The target was the head-tail connector protein from Thauera: MSPSLTDLKAFLRVTHDDDDALLTRLMGSALREALAWMDDARLPAVPGPAVEVDLPEDVVQGAFLLVQADYDGDPAKREGYRKAACSLLRPYSKVL

The starting nanobody, numbered sequentially along its chain, was: QVQLQESGGGLVQPGGSLRLSCAASGSFRAILLSGWYRQAPGKQREQVATITLNGLASYADSVKGRFTISRDNAKNTVYLQMNSLKPEDTAVYYCNAEALISRHDSVESWGQGTQVTVSS

Predicted complex (target, then binder):
């Protein structure tokens, strides 16, 4: 299931539209970091046969926590959000 | 390197529709974020719509309800469906993408632009 911007905003408790572009950029950055945890075999490869990309719920949740860490702006909470994200992402790494 | 090729621009009457396509090619692992920007003569480039790898999309207020961004991950192609076009939508439309090259490196790429003209 591919969560929407509405889902991300609900997670962050954002009720306005003023930061939609920022949140989308933060989500892109969060996906870059989350995908860096995953085994190469689970990532979309260079262009090839049609394959629908359906990220696991834990990976999406991890990305949401990474967005929260950057969006919240409170340094004291940032480390906690990032630790929670790493815990969700760790099972998808073949090295851990 | 990542190459972006736009298509689908043209001349259309007010109220009409166009679908823009942006195909990504080259050496990359994934397209993390892609989207459409536009620039009219004498104006600054503005964001129109963006979409993430997992389908999370955002839109400029001026196009909400009229434009829809989507992507086909298998073809590494992003689309902009533009409905109910207005003369103020006239601009050069640019495709942009941030592509993951390696575990920790990404690159931003732009297309050459495609002209959209809305006039009677």

Every structure and binding outcome here was computed, and none was measured.

## Variant 1: A30Y and R103K

The binder's Ala30, in CDR1, lay against target Pro44. Its Arg103, in CDR3, contacted target Ala36 and formed a salt bridge with Asp40. With A30Y and R103K, predicted binding came out much stronger, and this variant became the parent.

Tyr30 reached target Leu35 and hydrogen-bonded to the Pro44 backbone, while Lys103 bonded to the Ala36 and Met38 backbones. The larger ring may have covered more hydrophobic surface, but neither mutation was tested alone.

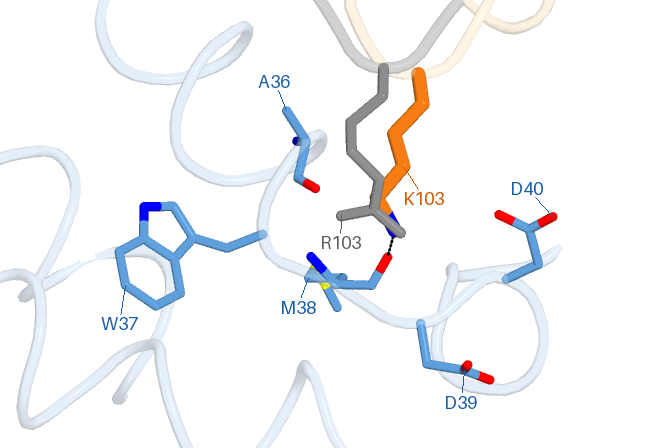
R103K beside target Ala36, Met38 and Asp40, with the old side chain gray, the new one orange and target residues blue. Here and below, any dashes link polar atoms that lie close in one sampled model; the discussion ignores those that don't recur across predictions.

## Variant 2: N54P and L56Y

In CDR2, Asn54 only grazed the target around Pro3 and Leu31, while Leu56 nestled against target Ser4, Leu5, Leu8 and Thr24. Together, N54P and L56Y appeared to disfavor predicted binding strongly.

No reliable pose emerged. Proline could have strained the loop, or tyrosine could have crowded the site.

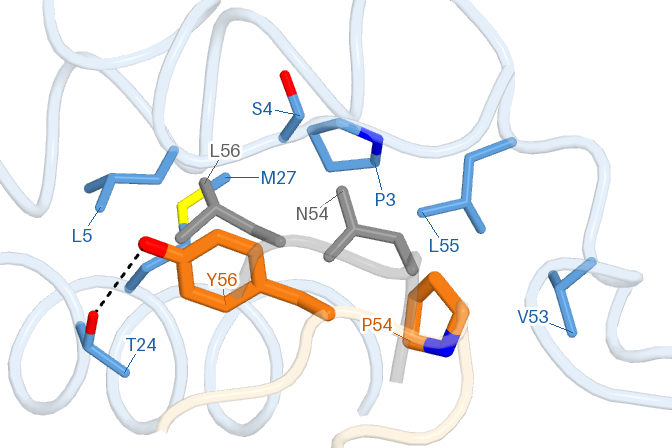
N54P and L56Y near target Pro3, Leu5 and Met27.

## Variant 3: Y30E and L53V

Tyr30 contacted target Leu35 and Pro44, and CDR2's Leu53 rested on target Val53. The modelled grip of the Y30E, L53V variant loosened sharply.

The complex could not be placed confidently. Both mutations removed nonpolar surface, and glutamate probably suited the leucine and proline neighbors poorly.

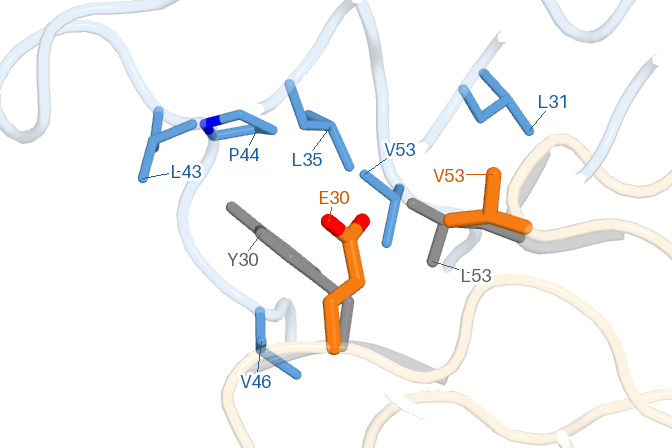
Y30E and L53V, overlaid on the parent's pose, near target Leu35, Pro44 and Val53.

## Variant 4: R29D

Arg29, in CDR1, formed a salt bridge with target Asp40. With R29D, computed binding came out far weaker than for the parent.

No dependable pose remained. Reversing the charge would bring two carboxylates together, so repulsion was a plausible cause.

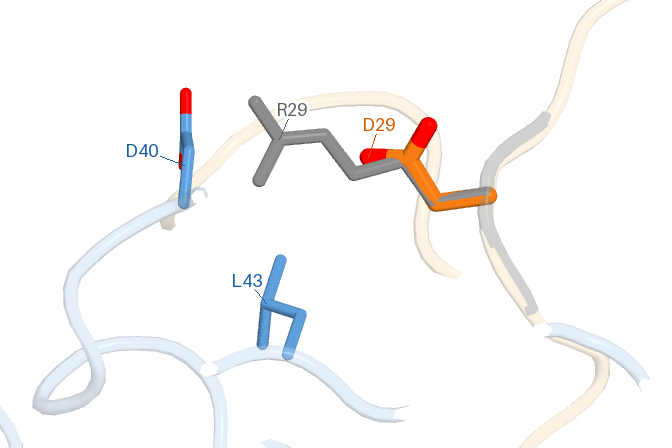
R29D, overlaid on the parent's pose, beside target Asp40 and Leu43.

## Variant 5: T50Y and K103M

CDR2's Thr50 brushed target Thr24, and Lys103 bonded to the backbones of target Ala36 and Met38. As a pair, T50Y and K103M appeared to disfavor modelled binding heavily.

The binder's placement became uncertain. Methionine could not reproduce lysine's hydrogen bonds, but the bulk added at position 50 might equally have been responsible.

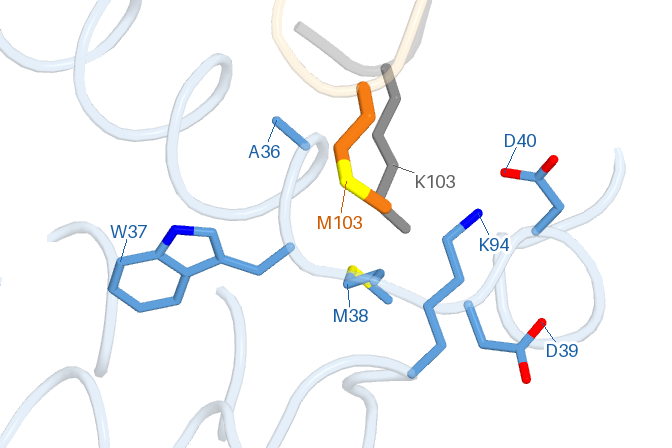
K103M near target Ala36, Met38 and Asp40.

## Variant 6: T52V and N54L

CDR2's Thr52 sat against target Met27, and Asn54 made only glancing contacts. The predicted grip of the T52V, N54L variant loosened.

Val52 met target Thr24 and Leu31 instead, and Leu54 touched target Pro3, Leu31, Val53 and Leu55. Binder Leu100 lost its contact with target Leu35. The added hydrophobic contacts did not explain the decline.

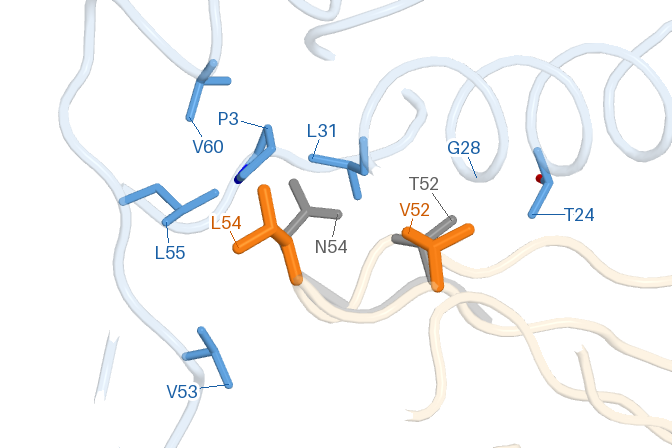
T52V and N54L among target Pro3, Thr24, Leu31 and Leu55.

## Variant 7: Y30S and K103R

Tyr30 touched target Leu35 and Pro44, while Lys103 engaged target Ala36 and Met38. With Y30S and K103R, predicted binding came out much weaker.

There was no trustworthy pose. The variant resembled the starting design, with a small residue at 30 and arginine at 103, so it probably surrendered the earlier gain.

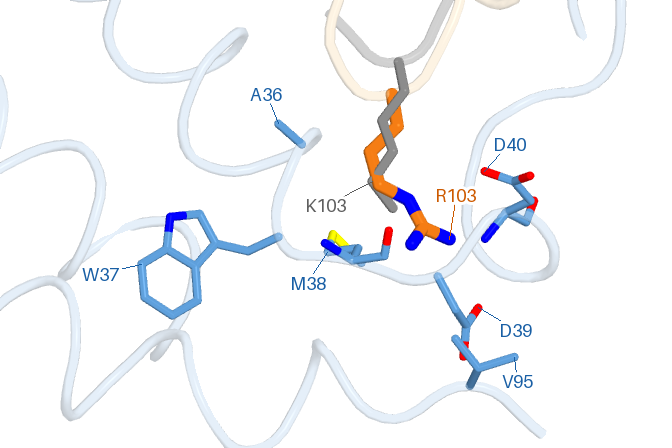
K103R beside target Ala36, Met38 and Asp40.

## Variant 8: L33F and K103Y

CDR1's Leu33 leaned on target Arg25, and Lys103 bonded to the target backbone at Ala36 and Met38. In combination, L33F and K103Y appeared to disfavor computed binding severely.

No convincing arrangement was found. Either rigid ring may have been too bulky for a space that an aliphatic chain had occupied.

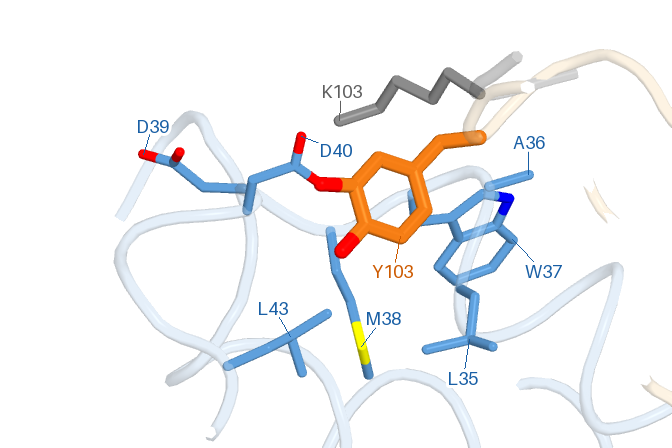
K103Y near target Leu35, Ala36 and Asp40.

## Variant 9: L56M and L100M

Leu56 contacted target Ser4, Leu5, Leu8 and Thr24, and CDR3's Leu100 lay on target Leu35. The modelled grip of the L56M, L100M variant tightened, making it the new parent.

Met56 exchanged target Thr24 for Met27 and Phe64, while Met100 stayed on Leu35. Binder Lys103 lost its bond to target Ala36. Methionine's longer, unbranched chain may have reached further into the hydrophobic patch at 56, although the credit could not be divided.

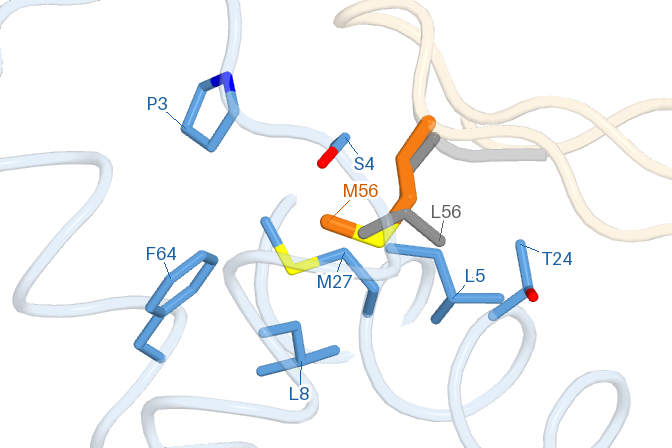
L56M among target Leu5, Leu8, Met27 and Phe64.

## Variant 10: Y30R and L32G

Tyr30 covered target Leu35 and Pro44, and CDR1's Leu32 lay against target Leu31 and Arg32. With Y30R and L32G, computed binding came out far weaker.

The pose was unresolved. Arginine brought charge to a nonpolar patch, and glycine removed a side chain while adding flexibility; either could have unsettled CDR1.

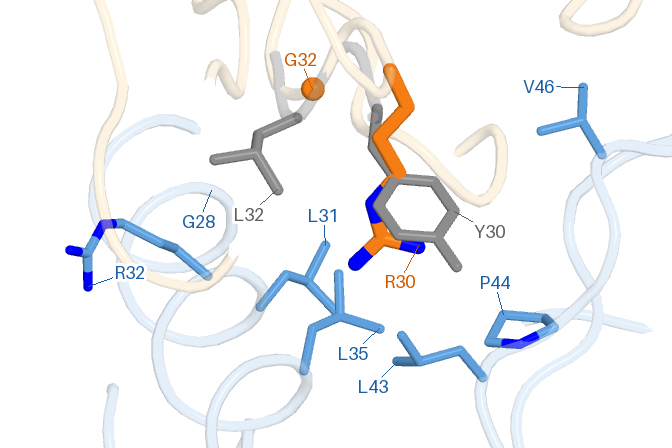
Y30R and L32G, overlaid on the parent's pose, near target Leu31, Arg32, Leu35 and Pro44.

## Variant 11: H104T

His104, in CDR3, hydrogen-bonded through its backbone to target Arg32. Taken on its own, H104T appeared to disfavor predicted binding strongly.

Thr104 kept that bond, but binder Met100 shifted from target Leu35 to Arg32, and binder Tyr30 lost its bond to target Pro44. Histidine may therefore have helped position neighboring residues.

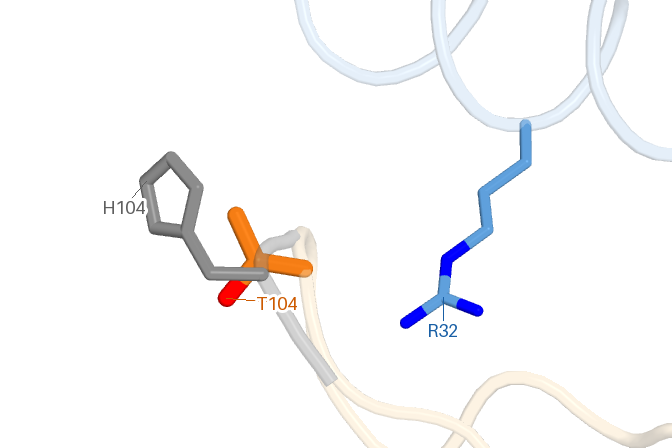
H104T beside target Arg32.

## Variant 12: M56L and K103R

Met56 reached the target patch containing Met27 and Phe64. In this parent, Lys103 contacted target Ala36 and Met38 and formed a salt bridge with Asp40. The computed grip of the M56L, K103R variant loosened.

Leu56 traded target Met27 and Phe64 for Thr24. Arg103 bonded to the target's Ala36 and Met38 backbones but lacked the salt bridge. This fitted a preference for methionine at 56 without isolating it.

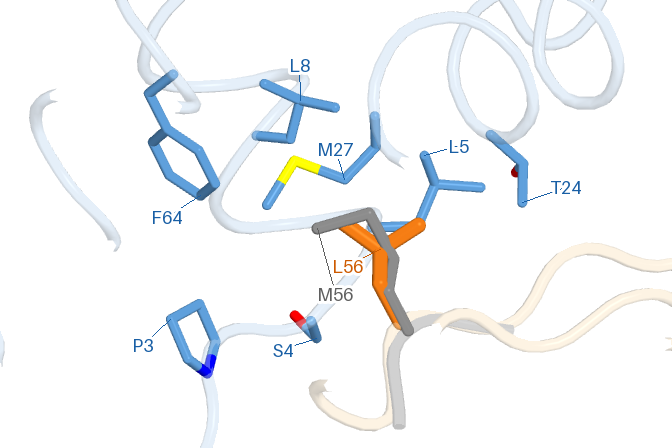
M56L among target Leu8, Thr24, Met27 and Phe64.

## Variant 13: Y30L

Tyr30 lay across target Leu35 and Pro44 and bonded to the latter's backbone. With Y30L, predicted binding came out weaker than for the parent.

Leu30 kept only the packing against target Pro44, and binder Lys103 lost its salt bridge. Hydrophobicity alone seemed insufficient: the position probably benefited from tyrosine's size and reach.

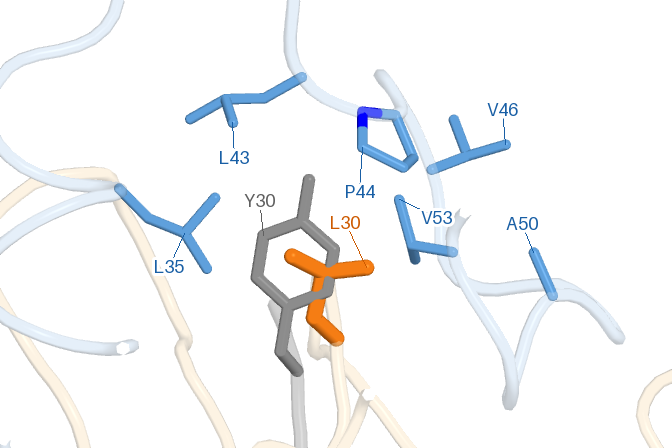
Y30L near target Leu35 and Pro44.

## Variant 14: T52K and D105S

Thr52 contacted target Met27, while CDR3's Asp105 skimmed target Arg32. Together, T52K and D105S appeared to disfavor modelled binding greatly.

No credible pose resulted. Lysine may have been too long and charged for its site, and serine removed a possible attraction to target Arg32.

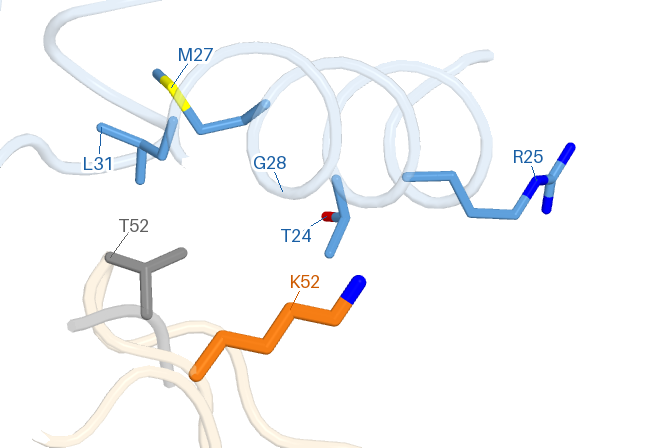
T52K near target Thr24, Met27 and Leu31.

## Variant 15: K103V

Lys103 touched target Ala36, bonded to the Met38 backbone and paired with Asp40. The predicted grip of the K103V variant neither tightened nor loosened appreciably, and the parent was retained.

Val103 kept only the contact with target Ala36. Meanwhile, binder Tyr30 moved from target Pro44 to Val53, and binder Phe28 and Arg29 engaged target Pro49 and Ala50. Lysine's polar bonds seemed dispensable, perhaps because these CDR1 contacts compensated.

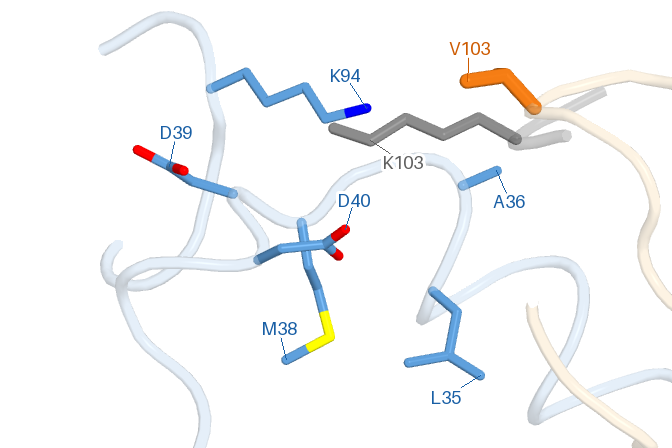
K103V beside target Ala36, Met38 and Asp40.

## Variant 16: L33D

Leu33 rested against target Arg25. With L33D, computed binding came out far weaker.

The model gave no reliable pose. Although aspartate might seem a natural partner for arginine, leucine had probably used the nonpolar stem of that side chain, where a short carboxylate would fit poorly.

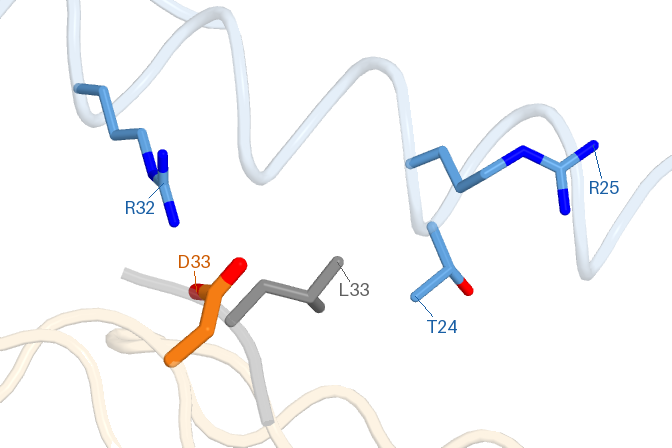
L33D near target Thr24, Arg25 and Arg32.

## Variant 17: N54V

In this parent, Asn54 made a backbone hydrogen bond to target Ser2. Taken on its own, N54V appeared to favor predicted binding, and the variant became the parent.

Val54 settled against target Pro3, Leu31 and Leu55, suggesting that a compact nonpolar group suited this site. Binder Tyr30 moved from target Pro44 to Val53, and binder Phe28 gained target Pro49. Binder Arg29 exchanged its salt bridge for a backbone bond with target Ala50, so the bridge itself seemed optional. Leucine at 54 had fared worse, but only in a variant that also carried T52V.

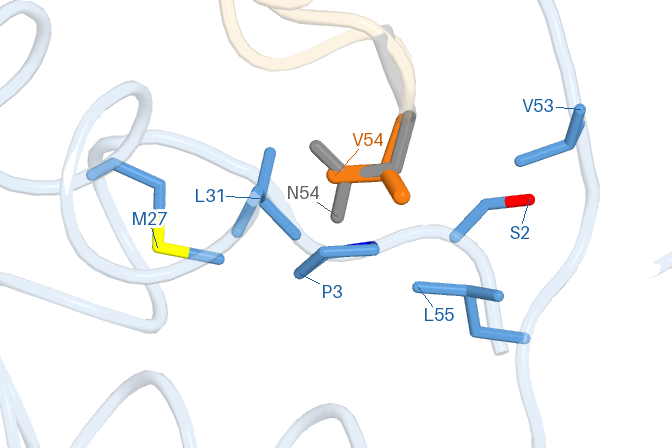
N54V among target Pro3, Leu31 and Leu55.

## Variant 18: L32I and T52I

Leu32 contacted target Leu31 and Arg32, and Thr52 touched target Met27. The modelled grip of the L32I, T52I variant loosened greatly.

Ile32 lost target Arg32, while Ile52 added target Gly28 and Leu31. CDR1's backbone bonds to target Ala50 disappeared, and binder Asp61 approached the like-charged target Asp18. The altered side-chain shapes may have nudged the binder out of register.

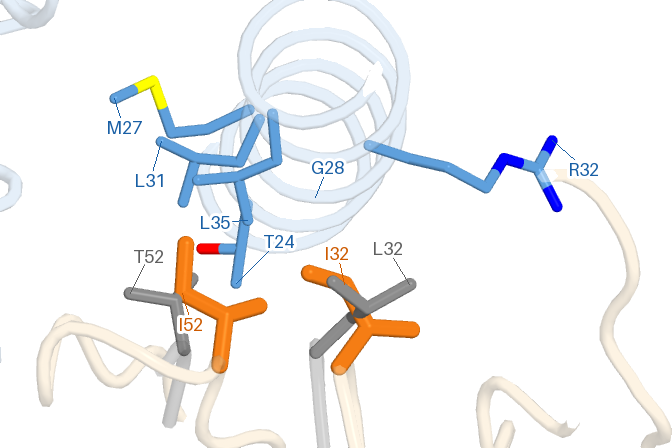
L32I and T52I near target Met27, Gly28, Leu31 and Arg32.

## Variant 19: V54W and S106Q

Val54 sat among target Pro3, Leu31 and Leu55, while CDR3's Ser106 scarcely reached target Arg32. With V54W and S106Q, predicted binding came out much weaker.

Trp54 added target Ser2, Met27 and Val53, and Gln106 hydrogen-bonded to target Arg32. However, binder residues 28 to 30 lost their contacts with target Pro49, Ala50 and Val53. The larger side chains may have gained local contacts at the expense of CDR1's fit.

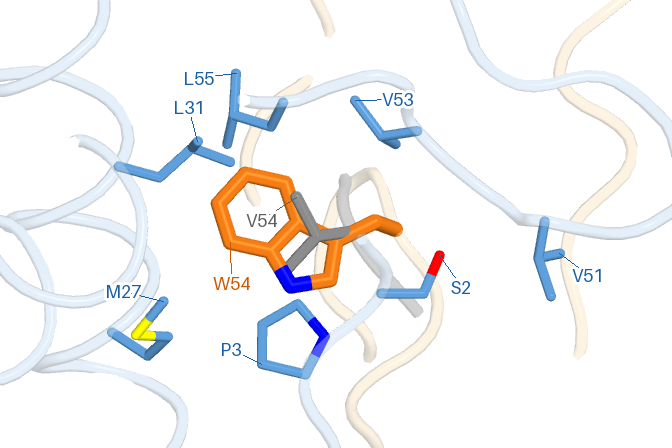
V54W among target Pro3, Met27, Leu31 and Leu55.

## What the predictions favor

The best design was variant 17, which carried A30Y, N54V, L56M, L100M and R103K. It had a confident modelled interface and was predicted to bind far better than the starting nanobody.

Its sequence was: QVQLQESGGGLVQPGGSLRLSCAASGSFRYILLSGWYRQAPGKQREQVATITLVGMASYADSVKGRFTISRDNAKNTVYLQMNSLKPEDTAVYYCNAEAMISKHDSVESWGQGTQVTVSS

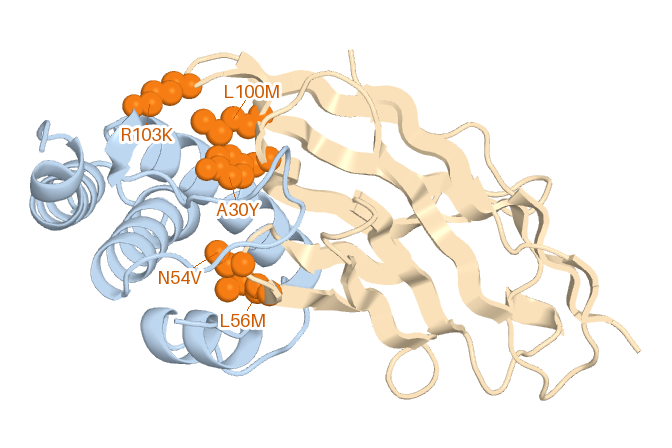
The final complex, with the target pale blue, the binder pale orange and the side chains that differ from the start as orange spheres.

The predictions favored nonpolar side chains of well-matched size. In CDR2, compact Val54 suited target Pro3, Leu31 and Leu55, while flexible Met56 reached target Leu5, Leu8, Met27 and Phe64. In CDR1, Tyr30 spanned target Leu35 and Val53, and Leu32 and Leu33 lay along the helix bearing target Arg25 and Arg32. In CDR3, Met100 also covered target Leu35, and His104 seemed worth keeping. Position 103 accepted lysine or valine.

Polar contacts completed the modelled interface. The backbones of binder Arg29, Ile31 and Leu53 paired with target Ala50 and Val53, and the binder's framework residues Lys64 and Arg71 formed salt bridges with target Asp17, Asp20 and Glu52, although these framework positions went untested.

The predictions argued against aspartate at binder positions 29 or 33, and against replacing Tyr30. With less certainty, since the mutations came in pairs, they also disfavored replacing Thr52 or Leu32 and adding aromatic bulk to CDR2. Extra contacts at one position were no guarantee of better predicted binding, especially when CDR1 lost its hold on the target loop around Ala50.